# Reading the interface of a minibinder for SurA

The starting design is a 90-residue minibinder that lays helices 1 and 4 against a mostly helical, lysine-rich patch on the PpiC domain of the chaperone SurA from Burkholderia lata. All structures and binding effects here are computed, not measured.

Target sequence: QQDLRFQHIFIKAPTNAPQADIEAAQKKADALLQQAKSGADFEKLAKNNSEANDAKKGGDLGFKAPSALPADVVDAASKLRPGQVNPTLIRVPDGFEIVRLVD

Starting design: NFMKEAEALQDIIVDIKDAIDDGDYAKARKILNSKEAADQVKKLKELKKSNEELVKKTPAGSPEAEFYEMKVDIAAITLENHEKLEKLLQ

Here is the predicted structure of the unmutated complex.
């Protein structure tokens, strides 16, 4: 296993939230995904928008990544090339994930 | 252009958040209250409004309408993040 570095942006939307709140969160996450896919600075996007504890570190998932992420996020990240943002949002129980492979 | 103005405000927001993380709330408030920040907020609000009008004049569901809607969404998210900092630093 290579030393791979992942970043993420998390937008909170628990499955039991009102549907309007889930739709608003998805709309926000979609706009962020398109910015990231267009080459926007992922660390700045994470600092501006992510609701995960690592937001101020630019969404860095380094040492804690495997134990801190849902299996679907880990699986999606394993298929990325260096620098690539996952092309779709990943729906997890607590919200939406945007994932990027750094190196 | 639109992305340049959105990114300029996003950069200012990061600078404010970095000052907060350093515990330098005086610096954070200075950046928040600067003319540069106010000018960028105003510019992005005007661009958001312009793109909202373009959505109204464009067939719903068209690629052009989706393009303008994406700009509206980016602006709204960025302005909301700025507004949250205004409330935090009051």
């Amino acid at each position: 296993q290579q030393d791979l570095r992942f970043q993420h942006i998390f937008i909170k939307a628990p499955t039991n939230a009102p549907q309007a709140d889930i739709e608003a969160a998805q709309k926000k996450a979609d706009a962020l995904l398109q910015q990231a896919k267009s080459g926007a600075d992922f660390e700045k996007l994470a600092k501006n928008n992510s609701e995960a504890n690592d937001a101020k570190k630019g969404g860095d998932l380094g040492f804690k990544a495997p134990s801190a992420l849902p299996a679907d996020v880990v699986d999606a990240a394993s298929k990325l090339r260096p620098g690539q943002v996952n092309p779709t949002l990943i729906r997890v129980p607590d919200g939406f994930e945007i994932v990027r492979l750094v190196d | 252009n639109f992305m340049k103005e959105a990114e300029a405000l996003q950069d200012i927001i990061v600078d404010i958040k970095d000052a907060i993380d350093d515990g330098d709330y005086a610096k954070a408030r200075k950046i928040l209250n600067s003319k540069e920040a106010a000018d960028q907020v105003k510019k992005l609000k005007e661009l958001k409004k312009s793109n909202e009008e373009l959505v109204k004049k464009t067939p719903a569901g068209s690629p052009e309408a989706e393009f303008y809607e994406m700009k509206v969404d980016i602006a709204a998210i960025t302005l909301e993040n700025h507004e949250k900092l205004e409330k935090l630093l009051q």

On binder helix 1, Asp11 and Asp18 form salt bridges with target Lys44 and Lys47, while binder Gln10, Ile13 and Lys17 gather around target Asn48. On helix 4, Met70, Asp73, Ile74 and Ile77 cover the target from Lys27 to Gln35, and binder Asn81 hydrogen-bonds to target Asn48 and Asn49.

Each candidate edits the parent sequence, meaning the best binder so far, and is compared with it.

## Candidate 1

Q: With methionine in place of Asp18, asparagine in place of Asp21 and glutamine in place of Met70, is the binder stronger or weaker?

A: Much weaker, by prediction. In the parent sequence, Asp18 pairs with target Lys47, Asp21 meets target Lys56, and Met70 rests on target Ala31 and Gln34. The candidate has no reliable placement. Removing acids beside lysines may hurt, but no edit is isolated.

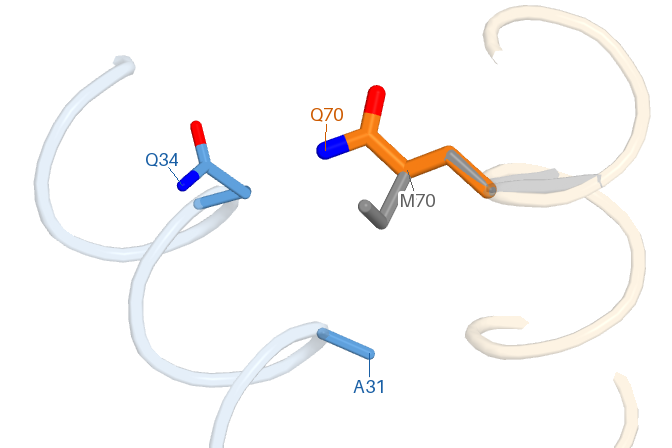
Glutamine (orange) in place of Met70 (gray), overlaid on the parent pose by target Ala31 and Gln34 (blue). The close-ups each come from a single predicted structure, whose polar contacts are dashed; the text follows the consensus of the predictions, so the two can differ.

## Candidate 2

Q: Judge tryptophan in place of Met3 and tyrosine in place of Gln10: does binding drop?

A: Yes, predicted binding drops sharply. Met3 only grazes target Gln35, whereas Gln10 hydrogen-bonds to it and lies against target Asn48. The aromatic rings may be too bulky, though no dependable pose shows their contacts.

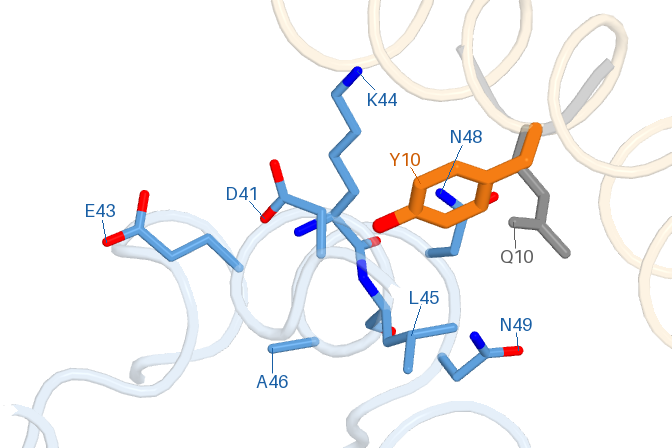
Tyrosine in place of Gln10, overlaid on the parent pose near target Lys44, Leu45 and Asn48.

## Candidate 3

Q: Tighter or looser with tyrosine in place of Lys17, glutamine in place of Ile74 and valine in place of Ile77?

A: Far looser in the model, with an uncertain pose. The parent's Lys17 hydrogen-bonds to the backbone of target Lys47 and Asn48, and the isoleucines lean on target Gln35 and Lys28. Either the hydrogen bonding or the nonpolar packing could suffer.

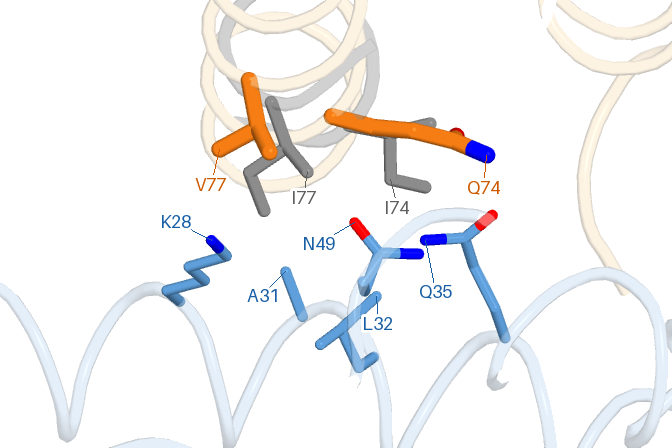
Glutamine in place of Ile74 and valine in place of Ile77, overlaid on the parent pose near target Lys28, Ala31 and Gln35.

## Candidate 4

Q: Would leucine in place of both Gln10 and Asn81 make a stronger or weaker binder?

A: A much weaker one is predicted, with no trustworthy pose. The original residues hydrogen-bond to target Gln35, Asn48 and Asn49. Leucine side chains cannot form such bonds, which plausibly matters on this polar patch.

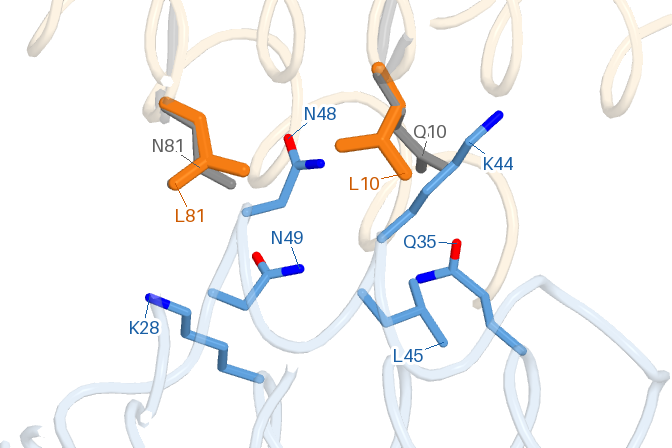
Leucine in place of Gln10 and Asn81, overlaid on the parent pose near target Gln35, Asn48 and Asn49.

## Candidate 5

Q: Consider glutamine in place of Val14, tryptophan in place of Asp73 and tyrosine in place of Ile74: does binding drop?

A: Yes, computed binding falls steeply. In the parent sequence, Val14 touches target Lys44 and Lys47, Asp73 forms a salt bridge with target Lys27, and Ile74 meets target Gln35. Larger side chains may spoil this fit, but their placement is unresolved.

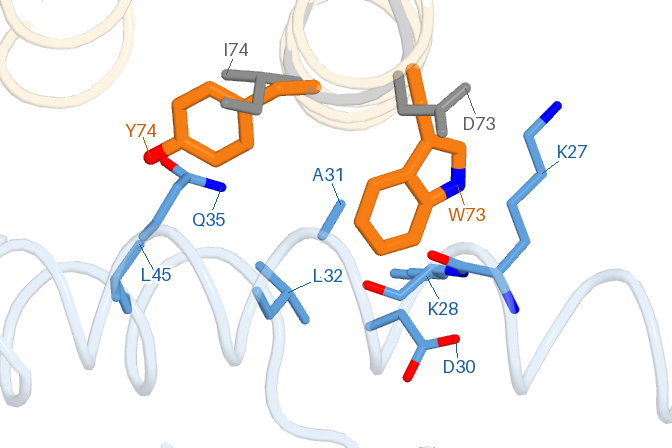
Tryptophan in place of Asp73 and tyrosine in place of Ile74, overlaid on the parent pose near target Lys27, Ala31 and Gln35.

## Candidate 6

Q: Tighter or looser with glutamine in place of Met3, serine in place of Ile13 and tyrosine in place of Ile74?

A: Looser, as modelled, and the pose is doubtful. Serine offers less surface than Ile13 presents to target Asn48, and the other edits change neighbors of target Gln35. Their effects cannot be separated.

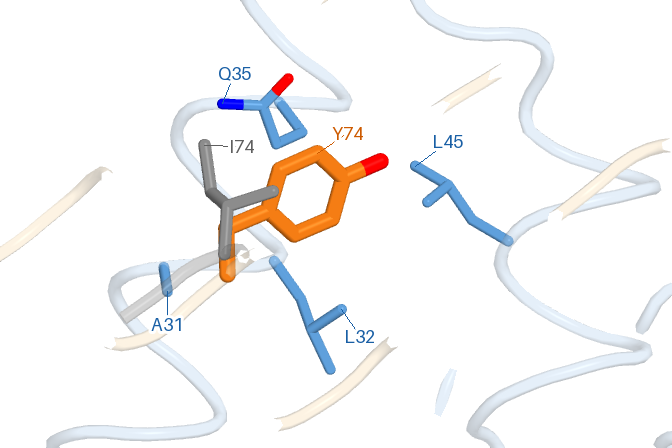
Tyrosine in place of Ile74, with target Ala31, Leu32, Gln35 and Leu45.

## Candidate 7

Q: With asparagine in place of Asp11, would you call the binder stronger or weaker?

A: Neither; predicted binding is comparable. The salt bridge to target Lys44 becomes a hydrogen bond and the packing persists, suggesting that a neutral polar partner suffices. The starting design remains the parent sequence.

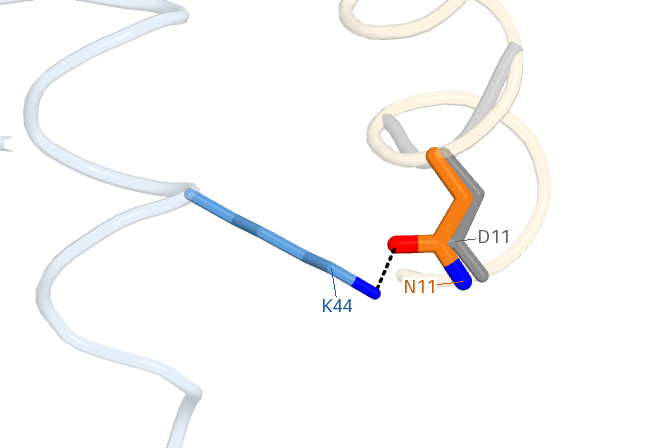
Asparagine in place of Asp11, with target Lys44.

## Candidate 8

Q: Judge glutamine in place of Lys17 and tryptophan in place of Ile77: does binding drop?

A: Yes, a large drop is predicted. Glutamine may not reach the target backbone as lysine does, and tryptophan may crowd the spot where Ile77 meets target Lys28. Without a credible pose, both remain guesses.

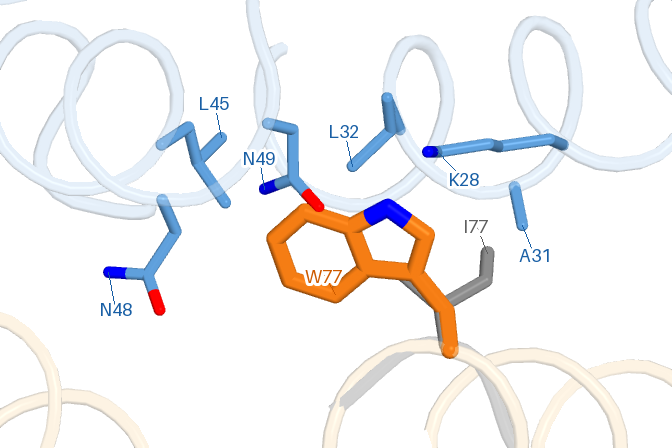
Tryptophan in place of Ile77, overlaid on the parent pose near target Lys28, Leu32 and Asn49.

## Candidate 9

Q: Tighter or looser with threonine in place of Gln10 and alanine in place of Lys17?

A: Much looser, by computation, with no settled placement. Both side chains shorten, probably giving up their hydrogen bonds to target Gln35 and the backbone of target Lys47 and Asn48.

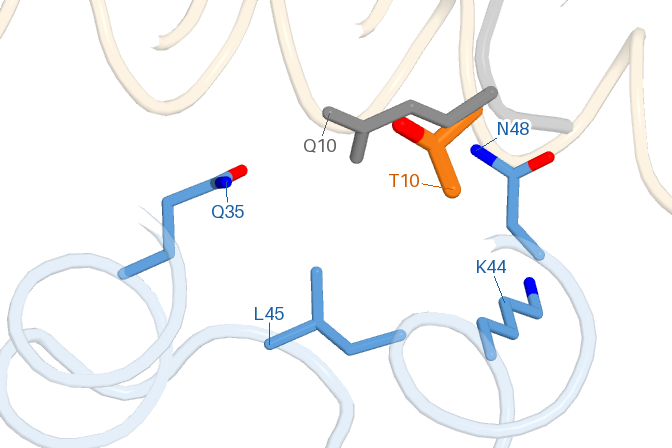
Threonine in place of Gln10, with target Gln35, Lys44, Leu45 and Asn48.

## Candidate 10

Q: Would leucine in place of Ile13 give a stronger or weaker binder?

A: Much stronger, by prediction. Yet leucine only brushes target Asn48, where isoleucine sits against it, and binder Lys17 loses its hydrogen bond to that residue's backbone. The contacts do not explain the gain. This candidate becomes the parent sequence.

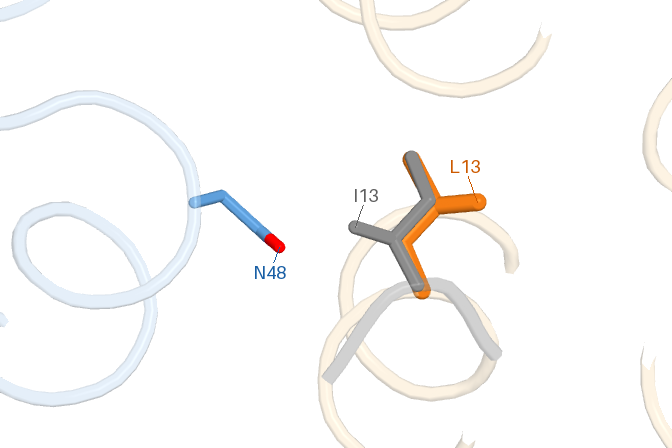
Leucine in place of Ile13, with target Asn48.

## Candidate 11

Q: Take aspartate in place of Gln10 and threonine in place of Asp73: does binding drop?

A: No, predicted binding climbs. Position 10 trades its hydrogen bond to target Gln35 for one to target Asn48, keeping its backbone hydrogen bond there. Thr73 gives up the salt bridge with target Lys27 but still touches that residue and now also meets target Ala31. Either edit could be responsible, and both carry forward.

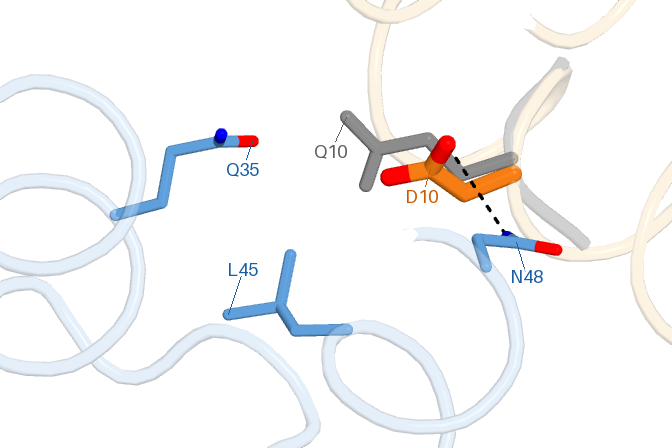
Aspartate in place of Gln10, with target Gln35, Leu45 and Asn48.

## Candidate 12

Q: Tighter or looser with lysine in place of Asp39 and valine in place of Thr78?

A: Neither, really, in the model. These positions make no lasting contact with the target before or after, which fits the result. The edits are not kept.

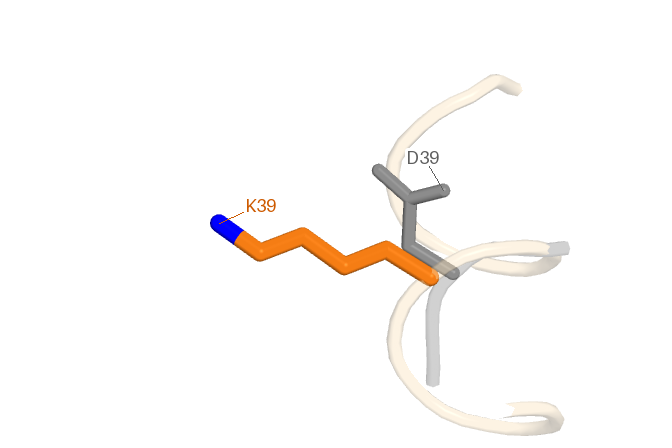
Lysine in place of Asp39, with no target residue near enough to draw.

## Candidate 13

Q: With glycine in place of Asp10, threonine in place of Asp18 and glutamine in place of Ile77, is the binder stronger or weaker?

A: Far weaker, as computed, and not reliably placed. The edits put at risk hydrogen bonding to target Asn48, the salt bridge to target Lys47 and packing against target Lys28. Glycine may also loosen binder helix 1.

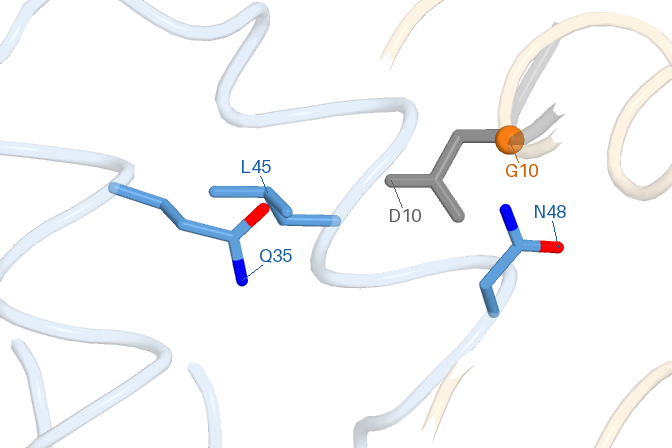
Glycine in place of Asp10, overlaid on the parent pose near target Gln35, Leu45 and Asn48.

## Candidate 14

Q: Judge isoleucine in place of both Met3 and Asn81, plus histidine in place of Asp21: does binding drop?

A: Yes, modelled binding drops heavily, leaving the pose unclear. In the parent sequence, Met3 lies against target Gln35 and Asp21 against target Lys56. Losing the hydrogen-bonding amide of binder Asn81 is a plausible cause, though not isolated here.

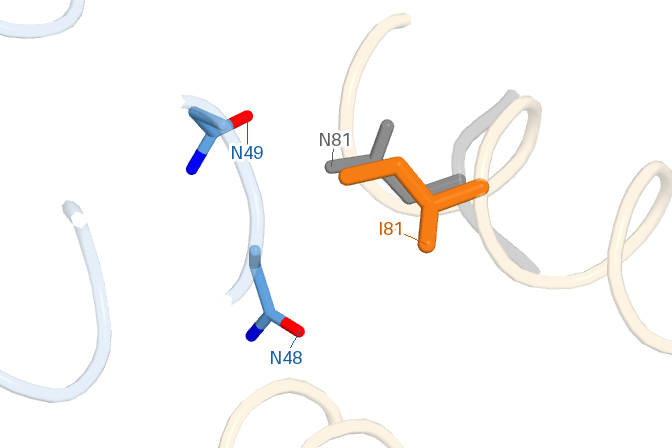
Isoleucine in place of Asn81, with target Asn48 and Asn49.

## Candidate 15

Q: Tighter or looser with histidine in place of Asn81?

A: Far looser, by prediction, with no convincing pose. Asn81 hydrogen-bonds to target Asn49 and the backbone of target Asn48. Histidine is polar too, so the site seems to need the amide's size and geometry, consistent with the candidates carrying leucine or isoleucine here.

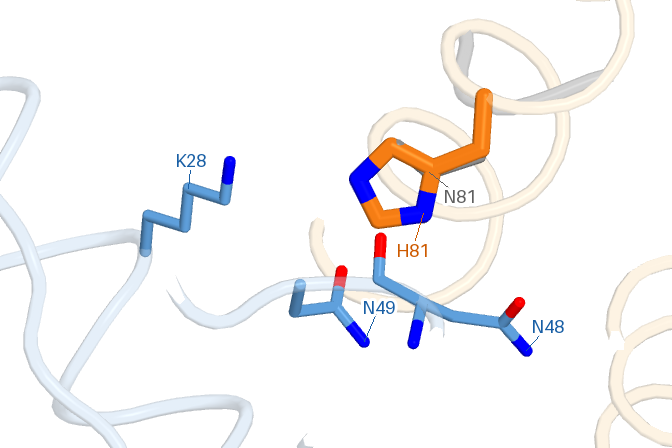
Histidine in place of Asn81, overlaid on the parent pose near target Lys28, Asn48 and Asn49.

## Candidate 16

Q: With isoleucine in place of Leu13, glutamate in place of Phe67 and valine in place of Thr78, is the binder stronger or weaker?

A: Stronger, as predicted, and all three edits are kept. Ile13 settles back against target Asn48, binder Val14 loses touch with target Lys47, and positions 67 and 78 still lack steady target contacts. Since leucine earlier outperformed isoleucine as a lone edit, the reversal cannot simply take the credit. The contacts leave this gain unexplained.

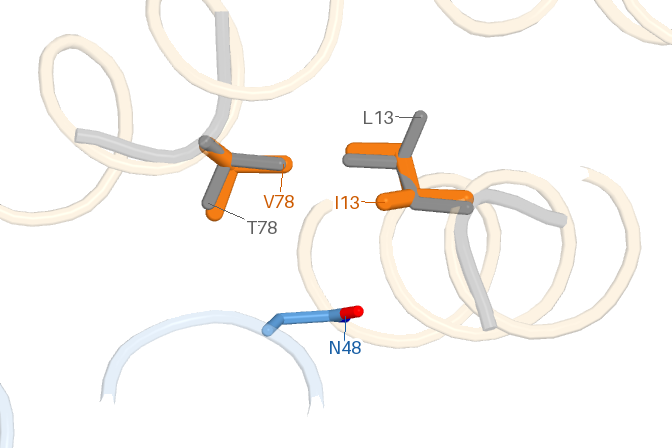
Isoleucine in place of Leu13 and valine in place of Thr78, with target Asn48.

## What the target wants

Candidate 16 is the best overall, with a confidently modelled interface and far better predicted binding than the start. It differs from the start by Asp10, Glu67, Thr73 and Val78.

Final design: NFMKEAEALDDIIVDIKDAIDDGDYAKARKILNSKEAADQVKKLKELKKSNEELVKKTPAGSPEAEEYEMKVTIAAIVLENHEKLEKLLQ

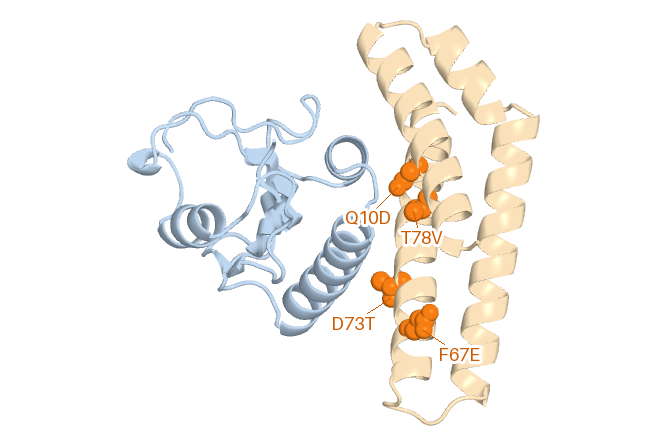
The final complex, with the target pale blue, the binder pale orange and side chains that differ from the start as orange spheres.

The predictions favor compact hydrogen-bonding partners around target Asn48 and Asn49. Binder Asn81 has the clearest support, joined by Asp10 and by Lys17, which reaches the backbone of target Lys47. Binder position 13 suits leucine or isoleucine, with the preference possibly depending on the rest of the sequence.

Elsewhere on helix 1, they favor acidic or polar partners for the target's lysines, beside the small nonpolar binder Val14. Asp21 pairs with target Lys56 and Asp11 with target Lys44, although asparagine serves about as well at 11. Along helix 4, they favor the moderately sized Met70, Thr73, Ile74 and Ile77 against the target surface around Ala31, where a salt bridge to target Lys27 appears dispensable.

The predictions argue against replacing binder Asn81. More tentatively, because those edits come in groups, they also disfavor replacing Lys17, removing the acids at 18 and 21, putting aromatic rings at 10, 73, 74 or 77, and putting glutamine at 70, 74 or 77.